Biochemist: An arginine juts from a helix of toxin YhaV, from Alphaproteobacteria, with leucine and isoleucine side chains close by. That surface is our target site.

The target sequence is: MTDASPFAERNGWKLYRARAFRQSVDPLTEDVARLAAADPDGYRAHPKTKLLARIRSLIVEEIPRDPNAPVYALGNTLGPTHRHWRRAKFLQRFRLFFRFDSASRIIVYAWVNDETTLRKAGARSDPYAVFVRRLDDGDPPDDWDELLTDARSTEASGLSDR

The starting minibinder, 70 residues long, is: MKEVLKFLLKLVILLGGKKTLDFVLKMIVKAFKSEEEFLKFFEKQSKEYSEEQKEKVLKKAKELFKKIKK

A model of the two together, with the target as the first chain:
């Protein structure tokens, strides 16, 4: 059996990705790799490249500086039963959702919206509305132990063994 | 070309899942004549990453060299 290691460690935080996060980011990563190979001189200017660069900076640099920073707090935005979720706002209309546990020093990145779910208050496609529906469906899991199990399983599958 | 390879390696180390790791590493491996040449590049570019990140990428890259470069 493959033990699941974090995909990175930063500032004493162990970093994990839920399946939902991987599903939202992996296609973008592949698209950007194709752009870079096809246009080595111009790919950095492409909106997808800029989007991926911001996501990377958030997950490996900015959030691990202090995941408990007030700027990430949601309060009752997702409803009173989901107060433990955090989110980073970026590029005006994008939201990256995560949770952390200070005792274990673990951060789990759970989901990020895309161009079909840009911030639009009141819309069914709004990332807050979409994320609540995802939590209701159990993907990502809302429960911390289930979320961490999901994330560790996701990181194990990234090793390509078995 | 060197800057693109650095960028692609960074993407793979930090963001790669199973399919993405295979996809992007194939693109990277094809740019090197030998596993030795890749390892020199990888060591220089990977100093800031955890051993777990490096081991994941290195294991897959070695497999790809065997399949692609013979």
């Amino acid at each position: 059996m493959t033990d699941a290691s974090p995909f990175a460690e930063r500032n004493g935080w162990k970093l994990y990705r839920a399946r939902a996060f991987r599903q939202s980011v992996d296609p973008l990563t592949e698209d950007v790799a194709r752009l870079a190979a096809a246009d080595p001189d111009g790919y950095r200017a492409h909106p997808k490249t800029k989007l991926l660069a911001r996501i990377r900076s958030l997950i490996v640099e900015e959030i691990p500086r202090d995941p408990n920073a007030p700027v990430y707090a949601l309060g009752n935005t997702l409803g009173p039963t989901h107060r433990h979720w955090r989110r980073a706002k970026f590029l005006q209309r994008f939201r990256l959702f995560f949770r952390f546990d200070s005792a274990s020093r673990i951060i789990v990145y759970a989901w990020v919206n895309d161009e079909t779910t840009l911030r639009k208050a009141g819309a069914r496609s709004d990332p807050y509305a979409v994320f609540v529906r995802r939590l209701d469906d159990g993907d990502p899991p809302d429960d911390w132990d289930e979320l961490l199990t999901d994330a560790r399983s996701t990181e194990a599958s990234g090793l390509s063994d078995r | 070309m060197k800057e693109v390879l650095k960028f692609l390696l960074k993407l793979v180390i930090l963001l790669g899942g199973k399919k993405t790791l295979d996809f992007v590493l194939k693109m990277i491996v094809k740019a090197f004549k030998s596993e030795e040449e890749f390892l020199k590049f990888f060591e220089k570019q990977s100093k800031e990453y955890s051993e777990e990140q490096k081991e994941k990428v290195l294991k897959k890259a070695k497999e790809l060299f065997k399949k692609i470069k013979k």

How should I read the outcomes of changing this binder?

Structural biologist: Every structure and every shift in binding is computed, with no measurement to confirm it. Each design is compared with the parent sequence, meaning the best one so far.

Biochemist: What happens with K18E and E52W?

Structural biologist: The pair is predicted to be neutral. On binder helix 2, K18 rests against target S160, whereas E18 only grazes target G158 and L159. On helix 4, position 52 trades target S5 for E155. Contacts move without evident benefit, so neither change is kept.

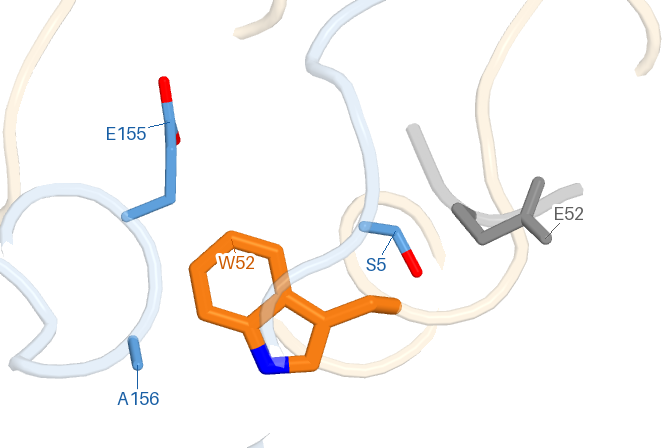
E52W beside target S5, E155 and A156, with the old side chain gray, the new one orange and target residues blue. Each close-up shows one of several predicted models, with close polar atoms joined by dashes; the description keeps to bonds found in a majority of the models.

Biochemist: And L11M with G17S?

Structural biologist: This design scores level with the parent sequence, which stays. On helix 1, L11 contacts target T29 and L52, while methionine contacts L52 and R56. In the following loop, S17 adds a hydrogen bond to target D26. Both effects could be small, or they could cancel.

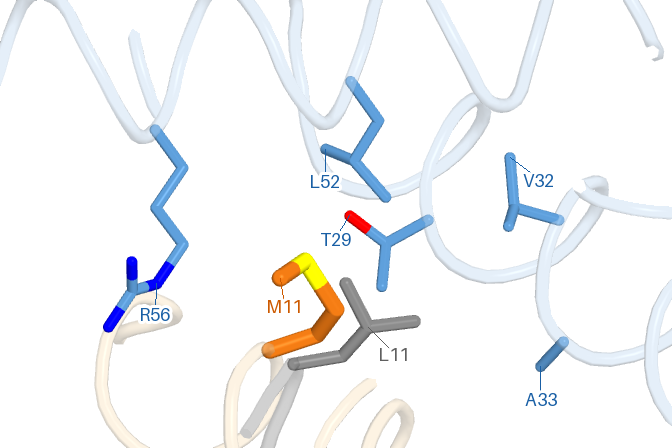
L11M with target T29, L52 and R56.

Biochemist: What about E3F and L14I, both on helix 1?

Structural biologist: No gain or loss is predicted. F3 lies against target R44, which the glutamate hardly reaches. I14 keeps the backbone hydrogen bond to target R17 and the contact with R56, and adds I59. The extra packing brings no clear advantage.

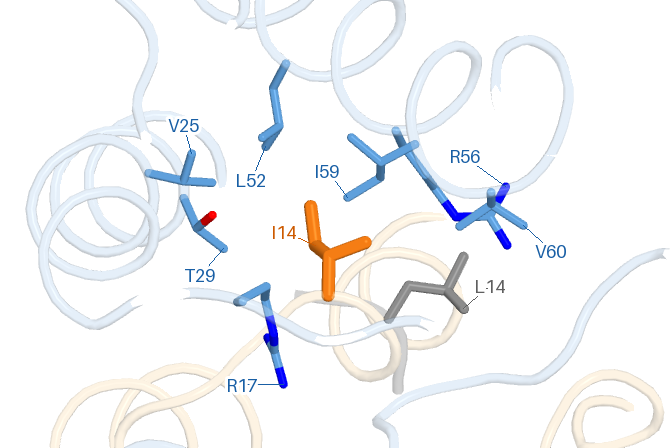
L14I with target R17, R56 and I59.

Biochemist: Suppose that side chain shrinks, with L14A?

Structural biologist: That is also predicted to be neutral. Alanine gives up target R56 but retains the bond to target R17, which needs only backbone. Nearby packing adjusts, with binder L8 reaching target A36. The leucine side chain seems dispensable here, though the parent sequence stands.

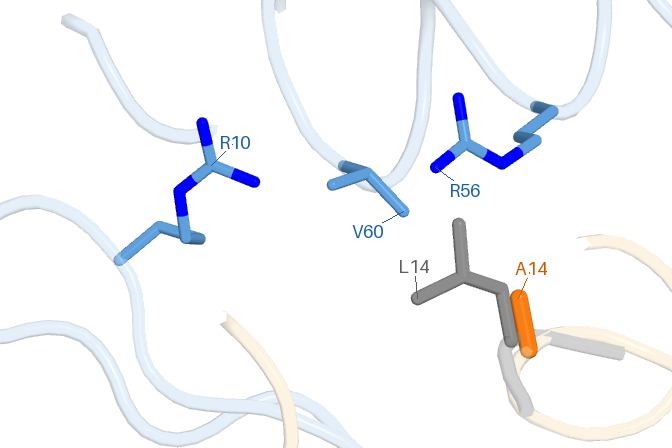
L14A with target R10, R56 and V60.

Biochemist: How do L8I and L11M fare together?

Structural biologist: They are disfavored by the calculation. In the parent sequence, L8 sits against target A33 and L11 against target T29 and L52. With both helix 1 residues changed, the binder cannot be placed reliably, so there are no new contacts to interpret.

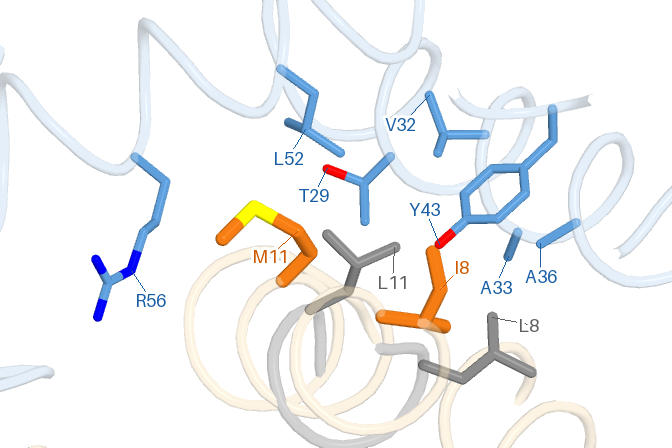
L8I and L11M with target T29, A33 and L52.

Biochemist: What do two tyrosines do, L15Y and G16Y?

Structural biologist: They are predicted to weaken binding. L15, at the end of helix 1, touches target T29 and bonds through its backbone to R17, while the loop residue G16 skims target R17 and R22. No dependable binding arrangement emerges. Two large rings may crowd this turn, or it may need glycine's flexibility.

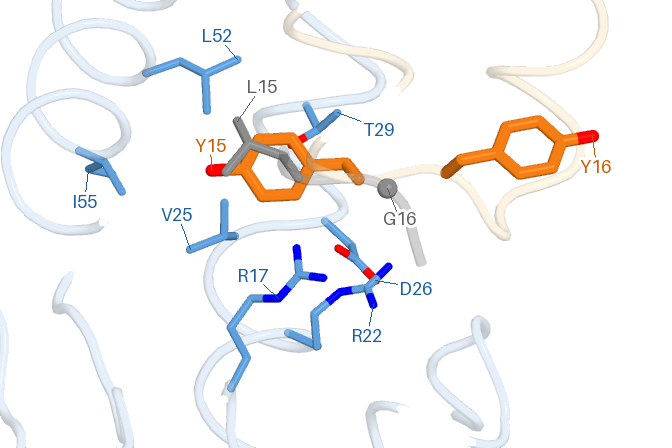
L15Y and G16Y with target R17, R22 and T29.

Biochemist: And L11M alone?

Structural biologist: It scores below the parent sequence. Leucine's packing against target T29 and L52 gives way to an uncertain placement. Methionine could therefore account for the loss seen alongside L8I. Its neutral pairing with G17S hints that the serine compensates, perhaps through its bond to target D26.

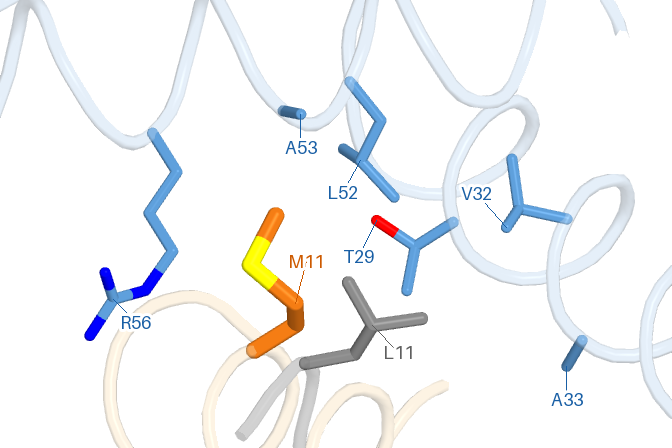
L11M with target T29, L52, A53 and R56.

Biochemist: What follows from E3N and E63D?

Structural biologist: The calculation is indifferent, and we still hold the starting sequence. Either residue at position 3 only brushes target Y43 and R44, and position 63, on helix 4, makes no lasting target contact before or after.

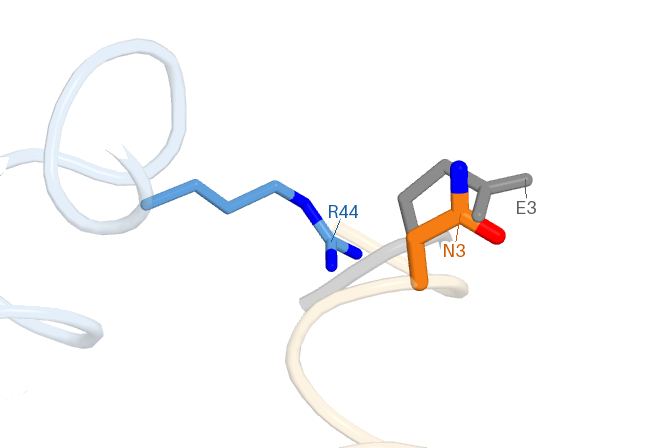
E3N with target R44.

Biochemist: How about L11D with Q53M?

Structural biologist: That is a large predicted gain, and it becomes the parent sequence. Position 11 leaves target T29 and L52, and the aspartate forms a salt bridge with target R56. On helix 4, Q53 scarcely reaches target F7, whereas M53 makes a hydrophobic contact with target L159.

The whole binder also shifts. Its V12 meets target T29, its L15 replaces L14 against target R56, and its K19 meets target E30 as its T20 loses a hydrogen bond there. Charge pairing and repacking plausibly both help, but this design cannot divide the credit between the changes.

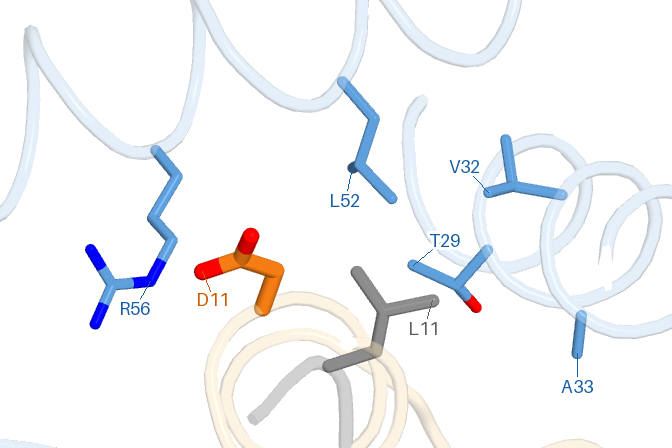
L11D with target T29, L52 and R56.

Biochemist: From there, what do K19P and E48D do?

Structural biologist: They are predicted to be neutral and are not kept. On helix 2, proline touches target E30 much as lysine does. At loop position 48, the shorter acid preserves salt bridges to target R10 and R56, touches V60 and no longer sits near the like charge of E61. The main interactions are conserved.

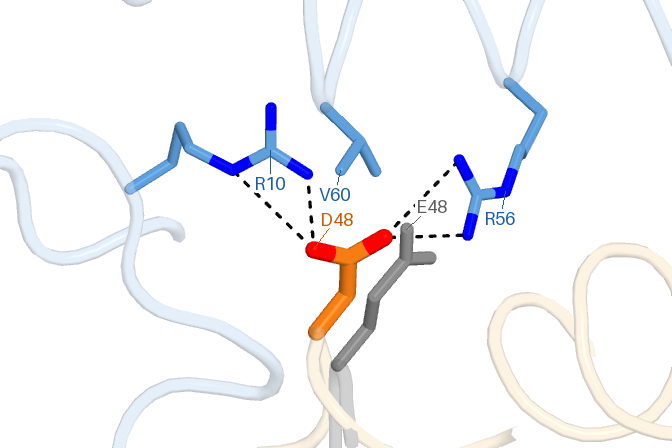
E48D with target R10, R56 and V60.

Biochemist: What is the effect of D11T?

Structural biologist: It is predicted to weaken binding greatly. Threonine is small and polar but uncharged, so it cannot replace the salt bridge to target R56, and the binder's placement becomes unreliable. This single change suggests that the carboxylate matters, and D11 stays.

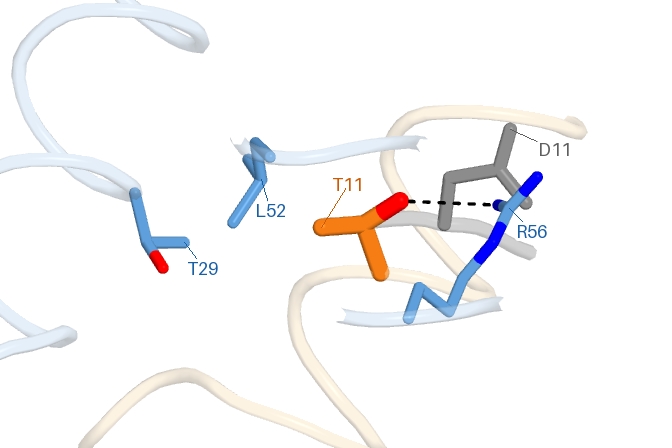
D11T with target T29, L52 and R56.

Biochemist: And E3M?

Structural biologist: It scores about the same as the parent sequence and is left behind. Methionine, like glutamate, stays at the fringe of target Y43 and R44. This position seems to care little about side-chain chemistry.

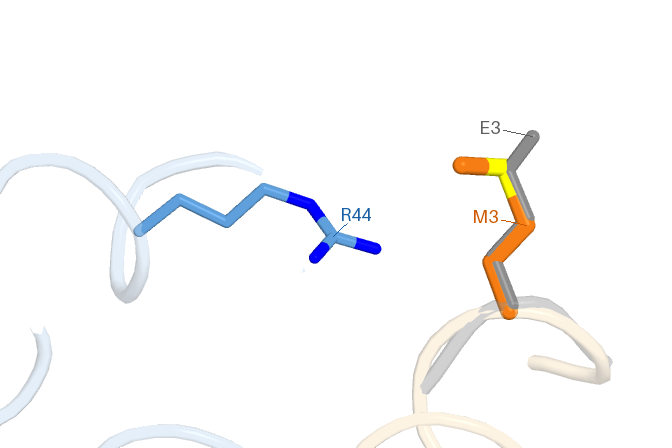
E3M with target R44.

Biochemist: What if M27G removes a side chain from helix 2?

Structural biologist: Predicted binding is essentially unchanged. Methionine touches target A37, and glycine has no stable contact, so that bit of packing appears to contribute little. The parent sequence keeps M27.

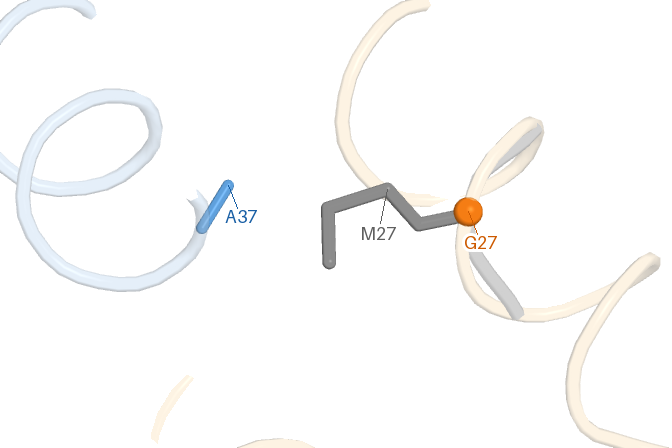
M27G with target A37.

Biochemist: How does K60R fare?

Structural biologist: It is favored by the calculation and is carried forward. Neither lysine nor arginine at this helix 4 position holds a contact with the target, so the contacts do not explain the gain.

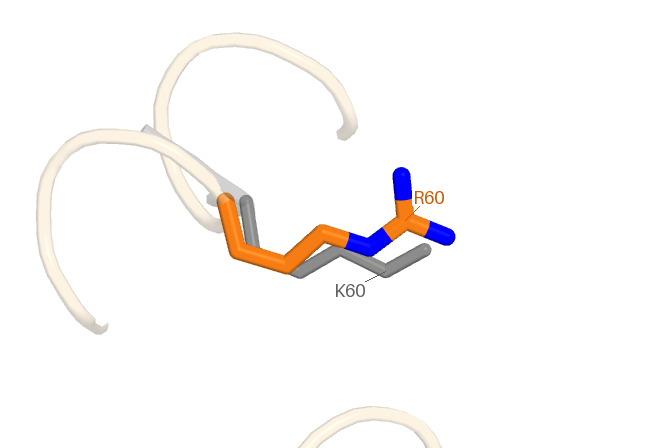
K60R, with no target residue near enough to be drawn.

Biochemist: What about L15Q with E52S?

Structural biologist: The result is a large predicted loss. Binder L15 now nestles against target L52, R56 and I59, and binder E52 hydrogen-bonds to target S5. The changed design has no trustworthy placement. A polar amide probably suits that largely hydrophobic patch poorly, and serine may be too short to reach target S5, but either change could be responsible.

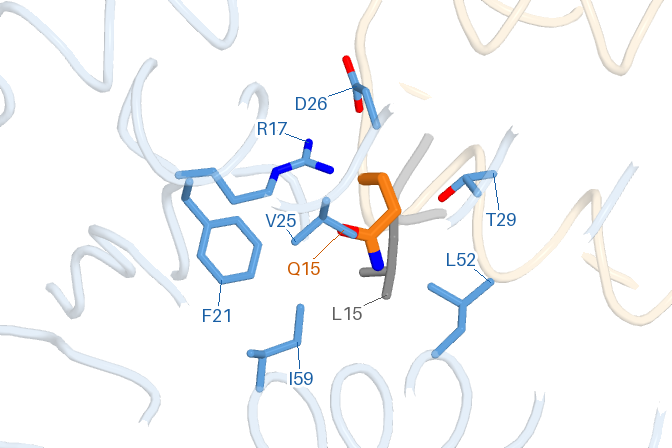
L15Q with target R17, L52 and I59.

Biochemist: And I13V together with E48D?

Structural biologist: The pair is predicted to be beneficial, and both enter the parent sequence. Position 13, on helix 1, has no persistent target contact in either form. D48 again bridges to target R10 and R56, adds V60 and avoids E61. Elsewhere, binder K18 gains target D161, while binder E52 loses its bond to the backbone of target S5.

Less charge repulsion may help. However, E48D is neutral when paired with K19P, and neither change here appears alone, so the source of the gain stays open.

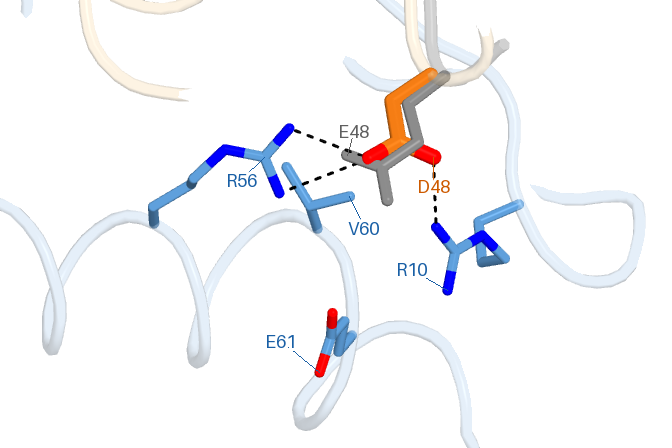
E48D with target R10, R56, V60 and E61.

Biochemist: What comes of K18N and S50F?

Structural biologist: That design scores far below the parent sequence. Binder S50, in a loop, hydrogen-bonds to the backbone of target P6 and pairs backbone to backbone with target F7. Phenylalanine lies against target S5, P6 and E9 but makes neither bond, and position 18 moves from target D161 to L159. The ring may push the loop off the target strand, although K18N could share the blame.

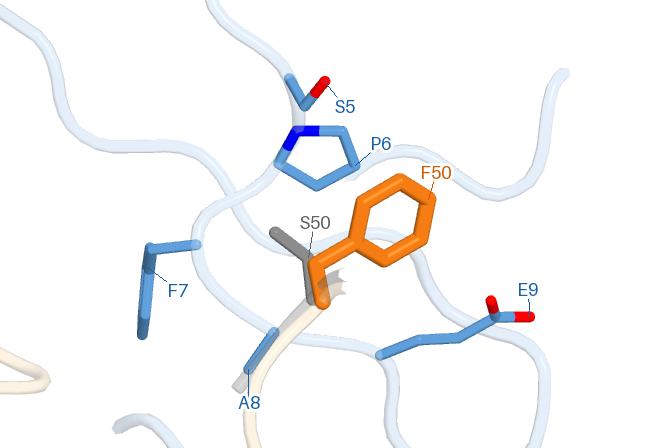
S50F with target S5, P6, F7 and E9.

Biochemist: And L21T?

Structural biologist: It is predicted to be deleterious. L21, on helix 2, leans on target L159, and the smaller, more polar threonine loses that contact. Binder V12 also leaves target L52, binder M53 leaves target F7, and binder K18 leaves target D161. New polar contacts, including a salt bridge from binder K19 to target E30, apparently do not repay the lost packing.

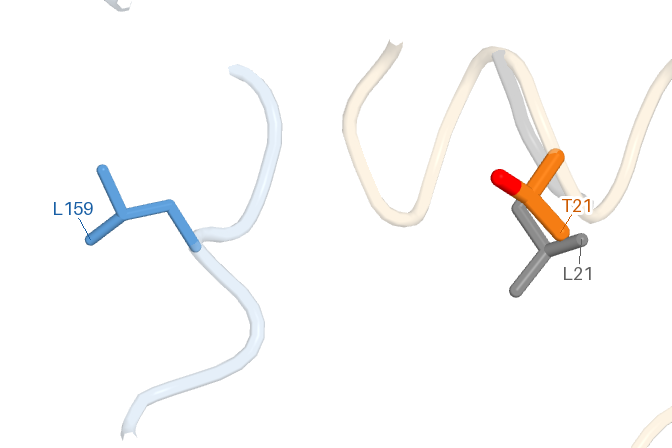
L21T with target L159.

Biochemist: Which design comes out best overall?

Structural biologist: The one carrying L11D, I13V, E48D, Q53M and K60R. It is predicted to bind far better than the starting design, and its interface is modelled with confidence.

Its sequence is: MKEVLKFLLKDVVLLGGKKTLDFVLKMIVKAFKSEEEFLKFFEKQSKDYSEEMKEKVLKRAKELFKKIKK

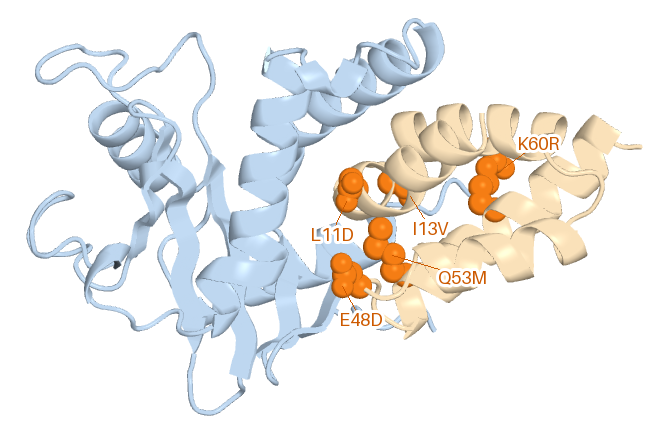
The whole final complex, with the target pale blue, the binder pale orange and side chains that differ from the start as orange spheres.

Biochemist: So what does this target want from a binder?

Structural biologist: The predictions favor acids facing its arginines: aspartate at binder position 11 for target R56, and an acid at 48 for target R10 and R56. Around them they favor hydrophobic side chains, with binder L15 against target L52 and I59, and binder L21 and M53 against target L159. They also appear to favor a small serine at 50, where the loop hydrogen-bonds to target P6 and F7. Single changes support positions 11 and 21, whereas the evidence for 15, 48, 50 and 53 comes from pairs. Arginine at 60 is favored without a visible interface reason.

The calculation disfavors methionine alone or threonine at 11, threonine at 21, and the designs with tyrosines at 15 and 16, glutamine at 15 or phenylalanine at 50. Adding or trimming side-chain contacts at binder positions 3, 14 and 27 makes little predicted difference.